# Mutating a nanobody against a HicB family antitoxin

The target is a HicB family antitoxin from a type II toxin-antitoxin system of Chloroflexota, possibly just one domain of the protein. Its site spans helix, strand and loop, and mixes hydrophobic side chains with acidic ones. The binder is a nanobody of 118 residues.

Target sequence: MTQRFAISVALDDYGHLTGSVPALEGCAATGRDMEEMLERLEEEVKLQLTDRGEIDGDIELVGYDIRVV

Starting nanobody: QVQLVESGGGLVQAGGSLRLSCAASGSVSSILLMGWYRQAPGKERELVAAIFIEIGRKYYADSVKGRFTISRDNAKNTVYLQMNSLKPEDTAVYYCAAFLTSTRKNYWGQGTQVTVSS

Predicted complex (target, then binder):
Amino acid sequence: MTQRFAISVALDDYGHLTGSVPALEGCAATGRDMEEMLERLEEEVKLQLTDRGEIDGDIELVGYDIRVV
Amino acid sequence: QVQLVESGGGLVQAGGSLRLSCAASGSVSSILLMGWYRQAPGKERELVAAIFIEIGRKYYADSVKGRFTISRDNAKNTVYLQMNSLKPEDTAVYYCAAFLTSTRKNYWGQGTQVTVSS
Repeated sequence: MTQRFAISVALDDYGHLTGSVPALEGCAATGRDMEEMLERLEEEVKLQLTDRGEIDGDIELVGYDIRVV
Repeated sequence: QVQLVESGGGLVQAGGSLRLSCAASGSVSSILLMGWYRQAPGKERELVAAIFIEIGRKYYADSVKGRFTISRDNAKNTVYLQMNSLKPEDTAVYYCAAFLTSTRKNYWGQGTQVTVSS
């Protein structure tokens, strides 16, 4: 089963991209470009779901809501 | 799934101007973000300016604010970087980059050299 998570994306003052998952409190990751950030964010989602005992197959990050910081 | 073709680099005296262009072709409808990175010898690649395509949100590194302007020609899928008041510290290879939601990958141009002499 594929679990889907909407994400928010922001670009900070240092030129880094930050992604967060509103549905998972404190779930965020940062990268120097979109690809690096998404890879790290996906890992963070998997870790949080495992800690909660809620992992159920693959995950997919969706939505890409661009936020003003 | 996209090709990026850069142009407009070169040699210029301090205080001068250059305009870089980056034309995107291929699967351009899924581009979320286009921008310019630069890398000077001995330094890490850094983001200079970016534009989020659908919403038009622009970003500039602090070191270029007020001097550089990123813009887009939607009809041509082309992004420009107008660089004014150039300084020797702006000397670098400038790379165009695009991130596509369909592939979840960054795509990079070959780079164009910008050299600012004092």

Numbering runs sequentially along each chain and follows no antibody scheme. All structures and binding outcomes here are computed, not measured. Each trial mutates the best design so far, called the template, and is compared with it.

## Trial 1: positions 52 and 106

We begin with F to R at position 52 in CDR2 and N to R at position 106 in CDR3. F52 rests against target L11 and I66, while N106 hydrogen-bonds to target D33 and, through its own backbone, to E35.

The predicted verdict is sharply reduced binding, with no reliable pose. A charge beside L11 and I66 is probably costly, though either arginine could be responsible.

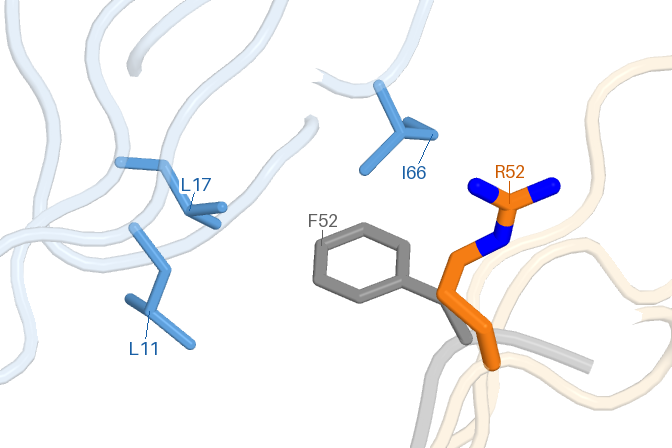
F to R at position 52, overlaid on the earlier pose near target L11, L17 and I66, with the old side chain gray, the new one orange and target residues blue. Throughout, dashed lines are the polar contacts of just the one model drawn; only those that persist from model to model count as bonds in the text.

## Trial 2: positions 33 and 101

Next come L to I at position 33 in CDR1 and T to E at position 101 in CDR3. L33 only grazes target L17 and M34, and T101 lies against target Y64.

Against the template, the pair is predicted to leave a poorer binder, and its placement is uncertain. A new carboxylate may be unwelcome on this acidic target, but I can't separate that from the branching of isoleucine.

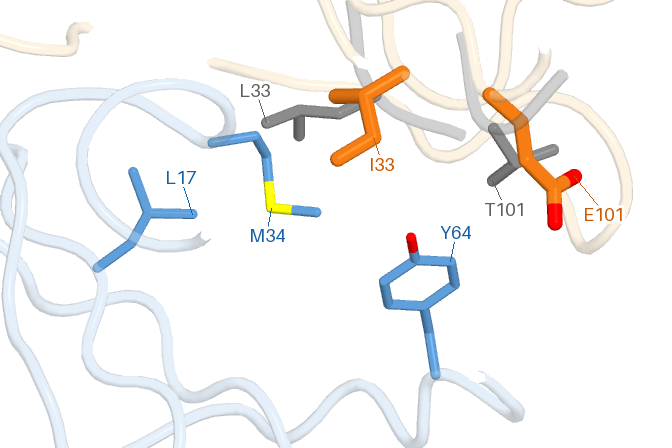
L to I at position 33 and T to E at position 101, with target L17, M34 and Y64.

## Trial 3: position 99

The mutation is F to A at position 99, where the CDR3 ring sits on the target's helical M34 and L38.

Relative to the template, this makes a far poorer binder in the model, with no trustworthy pose. A methyl group presumably leaves bare the hydrophobic patch that the ring covered.

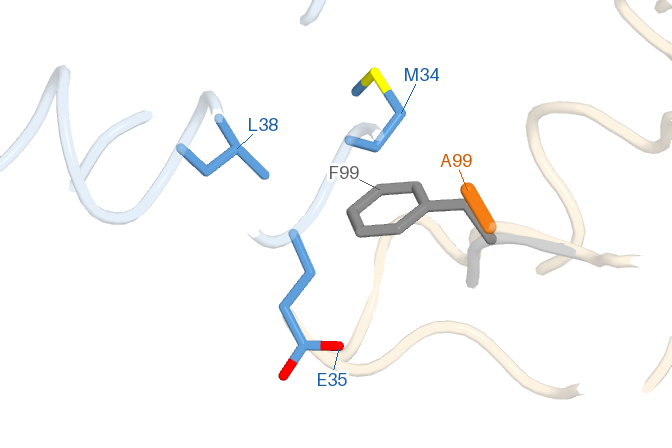
F to A at position 99, overlaid on the earlier pose, with target M34, E35 and L38.

## Trial 4: positions 33 and 57

Here L to P at position 33 accompanies R to N at position 57. L33 is marginal to the interface, and R57 in CDR2 leans on target V68.

So here's the deal with this variant: it is expected to bind worse, and it finds no convincing pose. Proline may distort CDR1, or asparagine may be too short to reach V68.

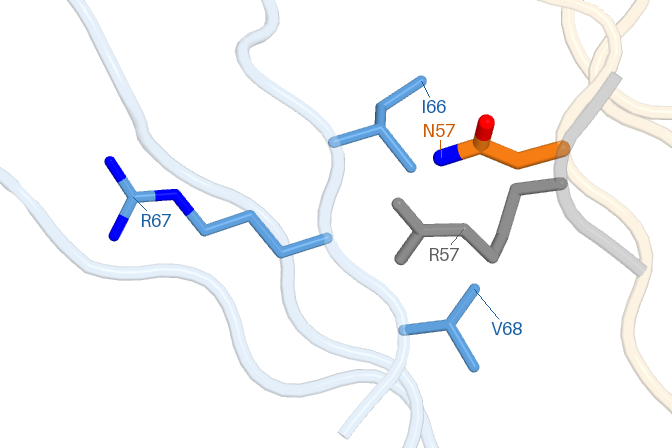
R to N at position 57, with target I66, R67 and V68.

## Trial 5: position 104

This trial makes R to H at position 104. The CDR3 arginine forms a salt bridge with target E42.

The computed effect on binding is detrimental, and the pose is unresolved. Histidine is shorter and mostly neutral, so it is probably a poor partner for the nearby glutamates.

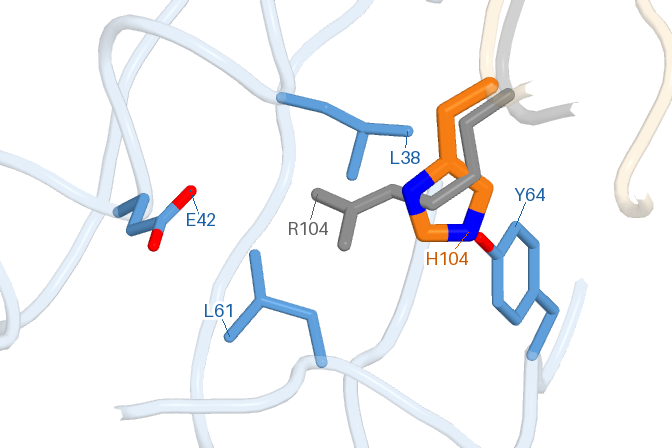
R to H at position 104, with target L38, E42, L61 and Y64.

## Trial 6: positions 50 and 106

A to S at position 50 is paired with N to L at position 106. A50 in CDR2 just brushes target L11, and N106 has its hydrogen bonds to target D33 and E35.

The verdict is a large predicted loss of binding, without a dependable pose. Serine puts a hydroxyl near a hydrophobic residue, and leucine may fit badly beside D33. The trial cannot tell these apart.

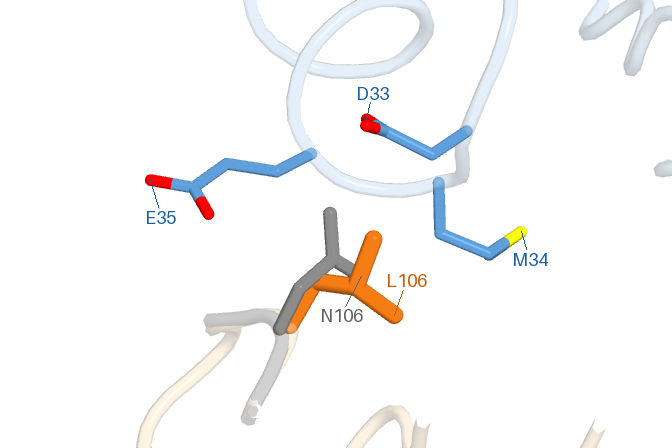
N to L at position 106, overlaid on the earlier pose, with target D33, M34 and E35.

## Trial 7: position 59

Now we have Y to W at position 59 in CDR2. The tyrosine lies over target L11 and G15 and hydrogen-bonds to the G15 backbone.

Against the template, tryptophan is predicted to give a better binder, so this variant becomes the template. W59 keeps L11 and G15, adds target Y14, and hydrogen-bonds to the backbone of target D12 instead. The broader ring likely covers more of this turn while still offering a donor.

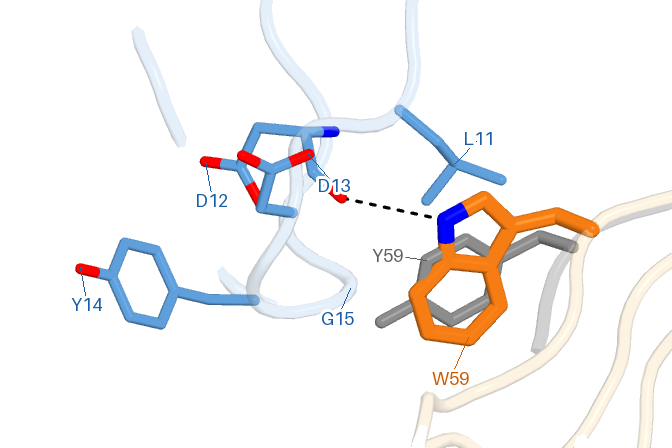
Y to W at position 59, with target L11, D12, D13, Y14 and G15.

## Trial 8: position 32

The mutation is L to V at position 32, a CDR1 residue nestled against target Y64 and I66.

Relative to the template, valine makes a much weaker predicted binder that cannot be placed with confidence. It is hydrophobic but shorter and branched near the backbone, so reach and shape seem to matter.

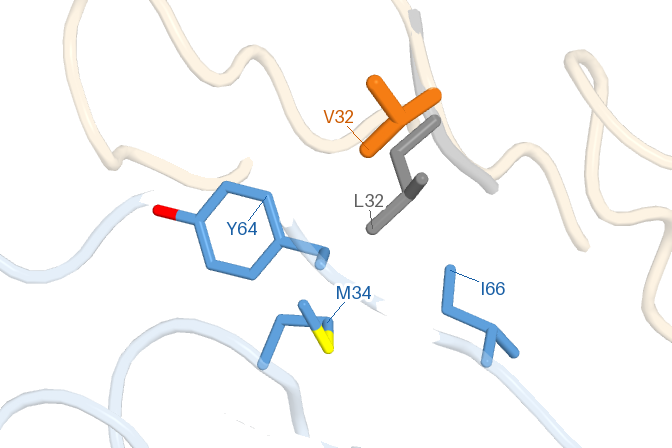
L to V at position 32, with target M34, Y64 and I66.

## Trial 9: position 32

This time it is L to Q at position 32, replacing the same leucine against target Y64 and I66.

The variant is expected to bind worse, again with a doubtful pose. Glutamine has the reach but brings a polar amide into a greasy contact. Together with valine, it suggests a need for both length and hydrophobicity.

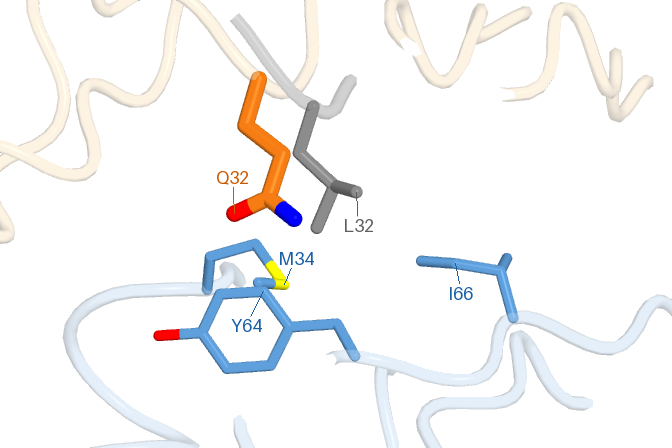
L to Q at position 32, with target M34, Y64 and I66.

## Trial 10: positions 52 and 55

Both mutations fall in CDR2: F to Y at position 52 and I to Y at position 55. F52 and I55 each contact target I66, and F52 also meets L11.

The modelled effect on binding is strongly detrimental, and no credible pose emerges. A buried hydroxyl at 52 or excess bulk at 55 could each disturb the fit around I66.

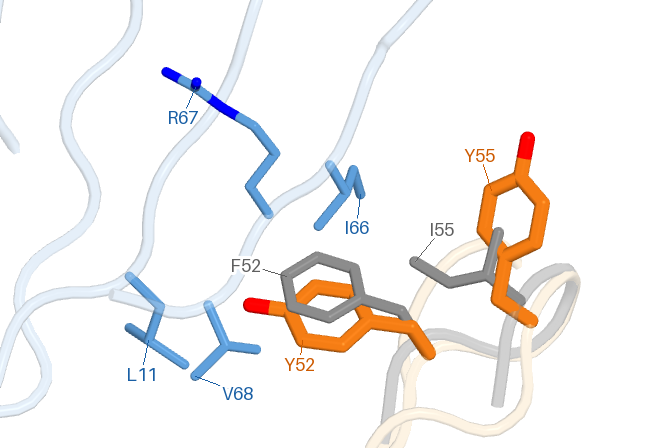
F to Y at position 52 and I to Y at position 55, with target L11, I66, R67 and V68.

## Trial 11: position 104

Next is R to G at position 104. In the current template, the arginine no longer pairs with target E42 and only skims E35, L61 and Y64.

The predicted verdict is reduced binding. G104 scarcely meets E35, although binder K105 now settles against that glutamate. Little direct contact is lost, so I suspect the missing positive charge or a floppier CDR3.

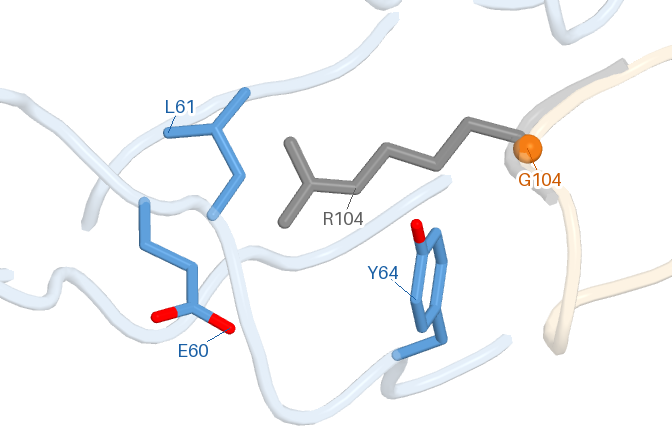
R to G at position 104, with target E60, L61 and Y64.

## Trial 12: position 59

The mutation is W to I at position 59. The indole covers target L11, Y14 and G15 and bonds to the D12 backbone.

Against the template, isoleucine is predicted to leave a poorer binder. I59 makes only glancing contact with target L17 and V68. Binder L47 loses target G15 and F52 loses L11, while binder L33 gains M34 and Y37 gains R32 and D33. The interface appears to shift without a flat ring on the turn.

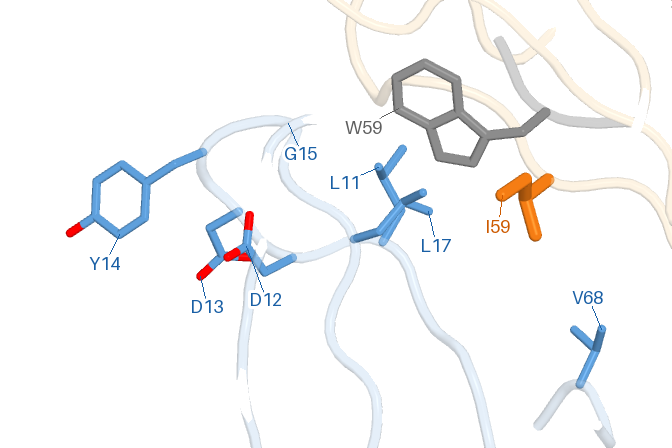
W to I at position 59, with target L11, D12, D13, Y14, G15, L17 and V68.

## Trial 13: positions 104 and 106

R to K at position 104 comes with N to V at position 106. R104 has only slight contacts, whereas N106 hydrogen-bonds to target D33 and E35.

Relative to the template, the pair makes a far better predicted binder, and both mutations are carried forward. K104 forms a salt bridge with target E60 and hydrogen-bonds to Y64 and the L61 backbone. V106 gives up the D33 hydrogen bond, lies against D33 and E35, and keeps its backbone bond to E35. Binder K105 also meets E35, and Y37 bonds to the backbone of target R32. Lysine's compact charged tip may fit better than arginine's, but neither mutation can take the credit alone.

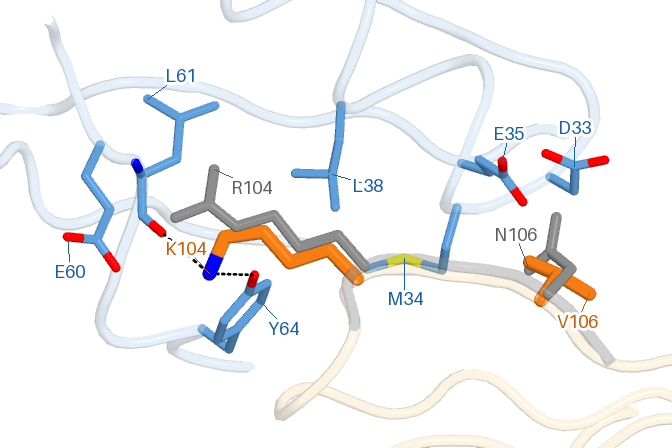
R to K at position 104 and N to V at position 106, with target D33, M34, E35, L38, E60, L61 and Y64.

## Trial 14: positions 59 and 101

Here W to A at position 59 joins T to L at position 101. W59 covers the target's turn from L11 to G15, and T101 touches target Y64.

This variant is expected to bind much worse, and its pose is unreliable. Losing the indole is a plausible cause, though leucine could also crowd Y64.

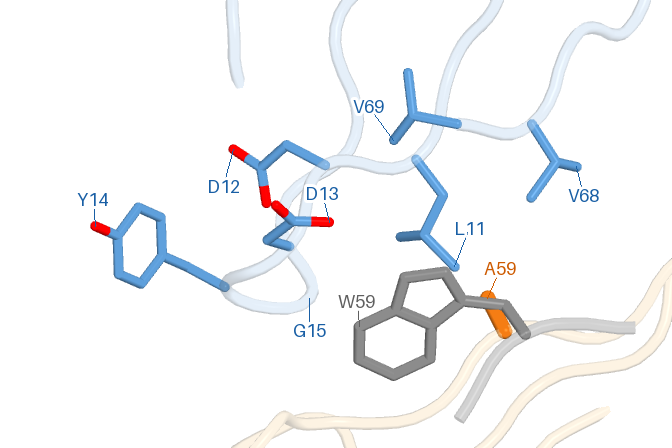
W to A at position 59, with target L11, D12, D13, Y14, G15, V68 and V69.

## Trial 15: position 59

We take W to M at position 59, again replacing the ring on target L11, Y14 and G15.

The computed effect on binding is severely detrimental. M59 contacts target L17 instead, binder F52 loses L11, and K104 loses its salt bridge to E60. Binder D62 also comes close to the like-charged target D13. As with isoleucine, hydrophobicity alone seems unable to hold the nanobody in register.

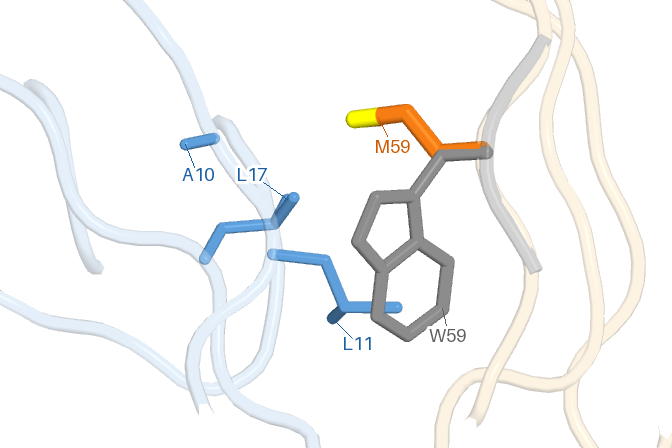
W to M at position 59, with the old binder overlaid on the new pose near target A10, L11 and L17.

## Trial 16: position 33

The mutation is L to M at position 33, where the leucine only grazes target L17 and M34.

The predicted verdict is improved binding, and methionine is kept. M33 itself hardly reaches target M34, but binder F52 and W59 both gain contact with target V68. Its own contacts don't explain the gain, though a flexible side chain may let its neighbors settle.

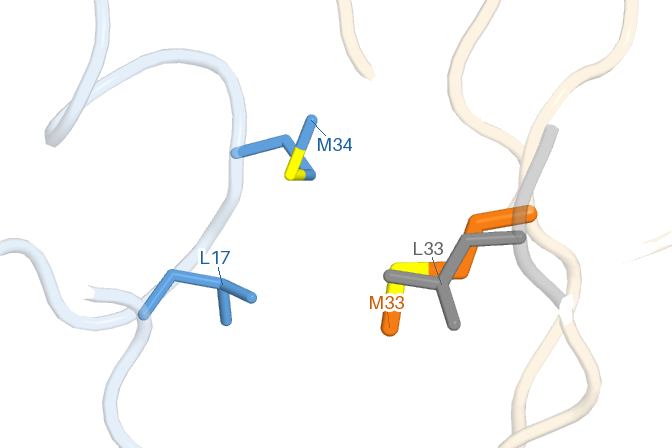
L to M at position 33, with target L17 and M34.

## The resulting design

The best design overall comes from trial 16 and carries M33, W59, K104 and V106. It is predicted to bind far better than the starting nanobody, with a confidently modelled interface.

Its sequence: QVQLVESGGGLVQAGGSLRLSCAASGSVSSILMMGWYRQAPGKERELVAAIFIEIGRKWYADSVKGRFTISRDNAKNTVYLQMNSLKPEDTAVYYCAAFLTSTKKVYWGQGTQVTVSS

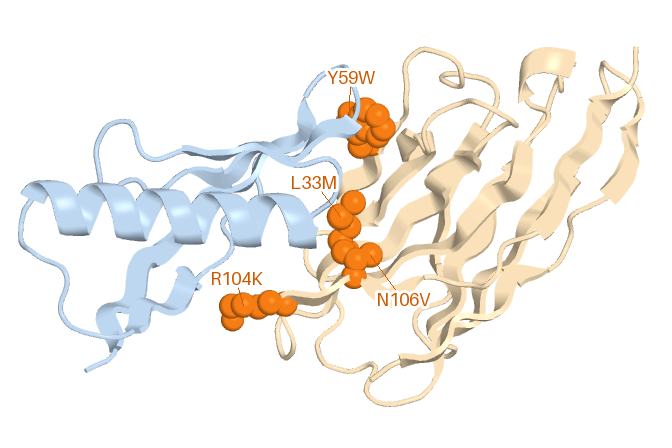
The whole complex, with the target pale blue, the binder pale orange and the side chains that differ from the start as orange spheres.

## What this target wants

The predictions favor close-fitting hydrophobic side chains at the center: binder L32 on target Y64, and F99 on M34, L38 and Y64. F52 and I55 cover target I66, although they were only mutated in pairs. Position 59 does best with tryptophan, a broad ring over target L11, Y14 and G15.

Along the acidic edge, the favored combination is K104 facing target E60 and V106 against D33 and E35, with the unchanged K105 pairing with E35. Methionine is preferred to leucine at 33, apparently indirectly.

The predictions argue against shrinking 32 or 99, making 32 polar, putting an aliphatic side chain at 59, or removing the positive charge at 104. Polar replacements at 52 and an acid at 101 are also suspect, but that evidence comes only from paired mutations.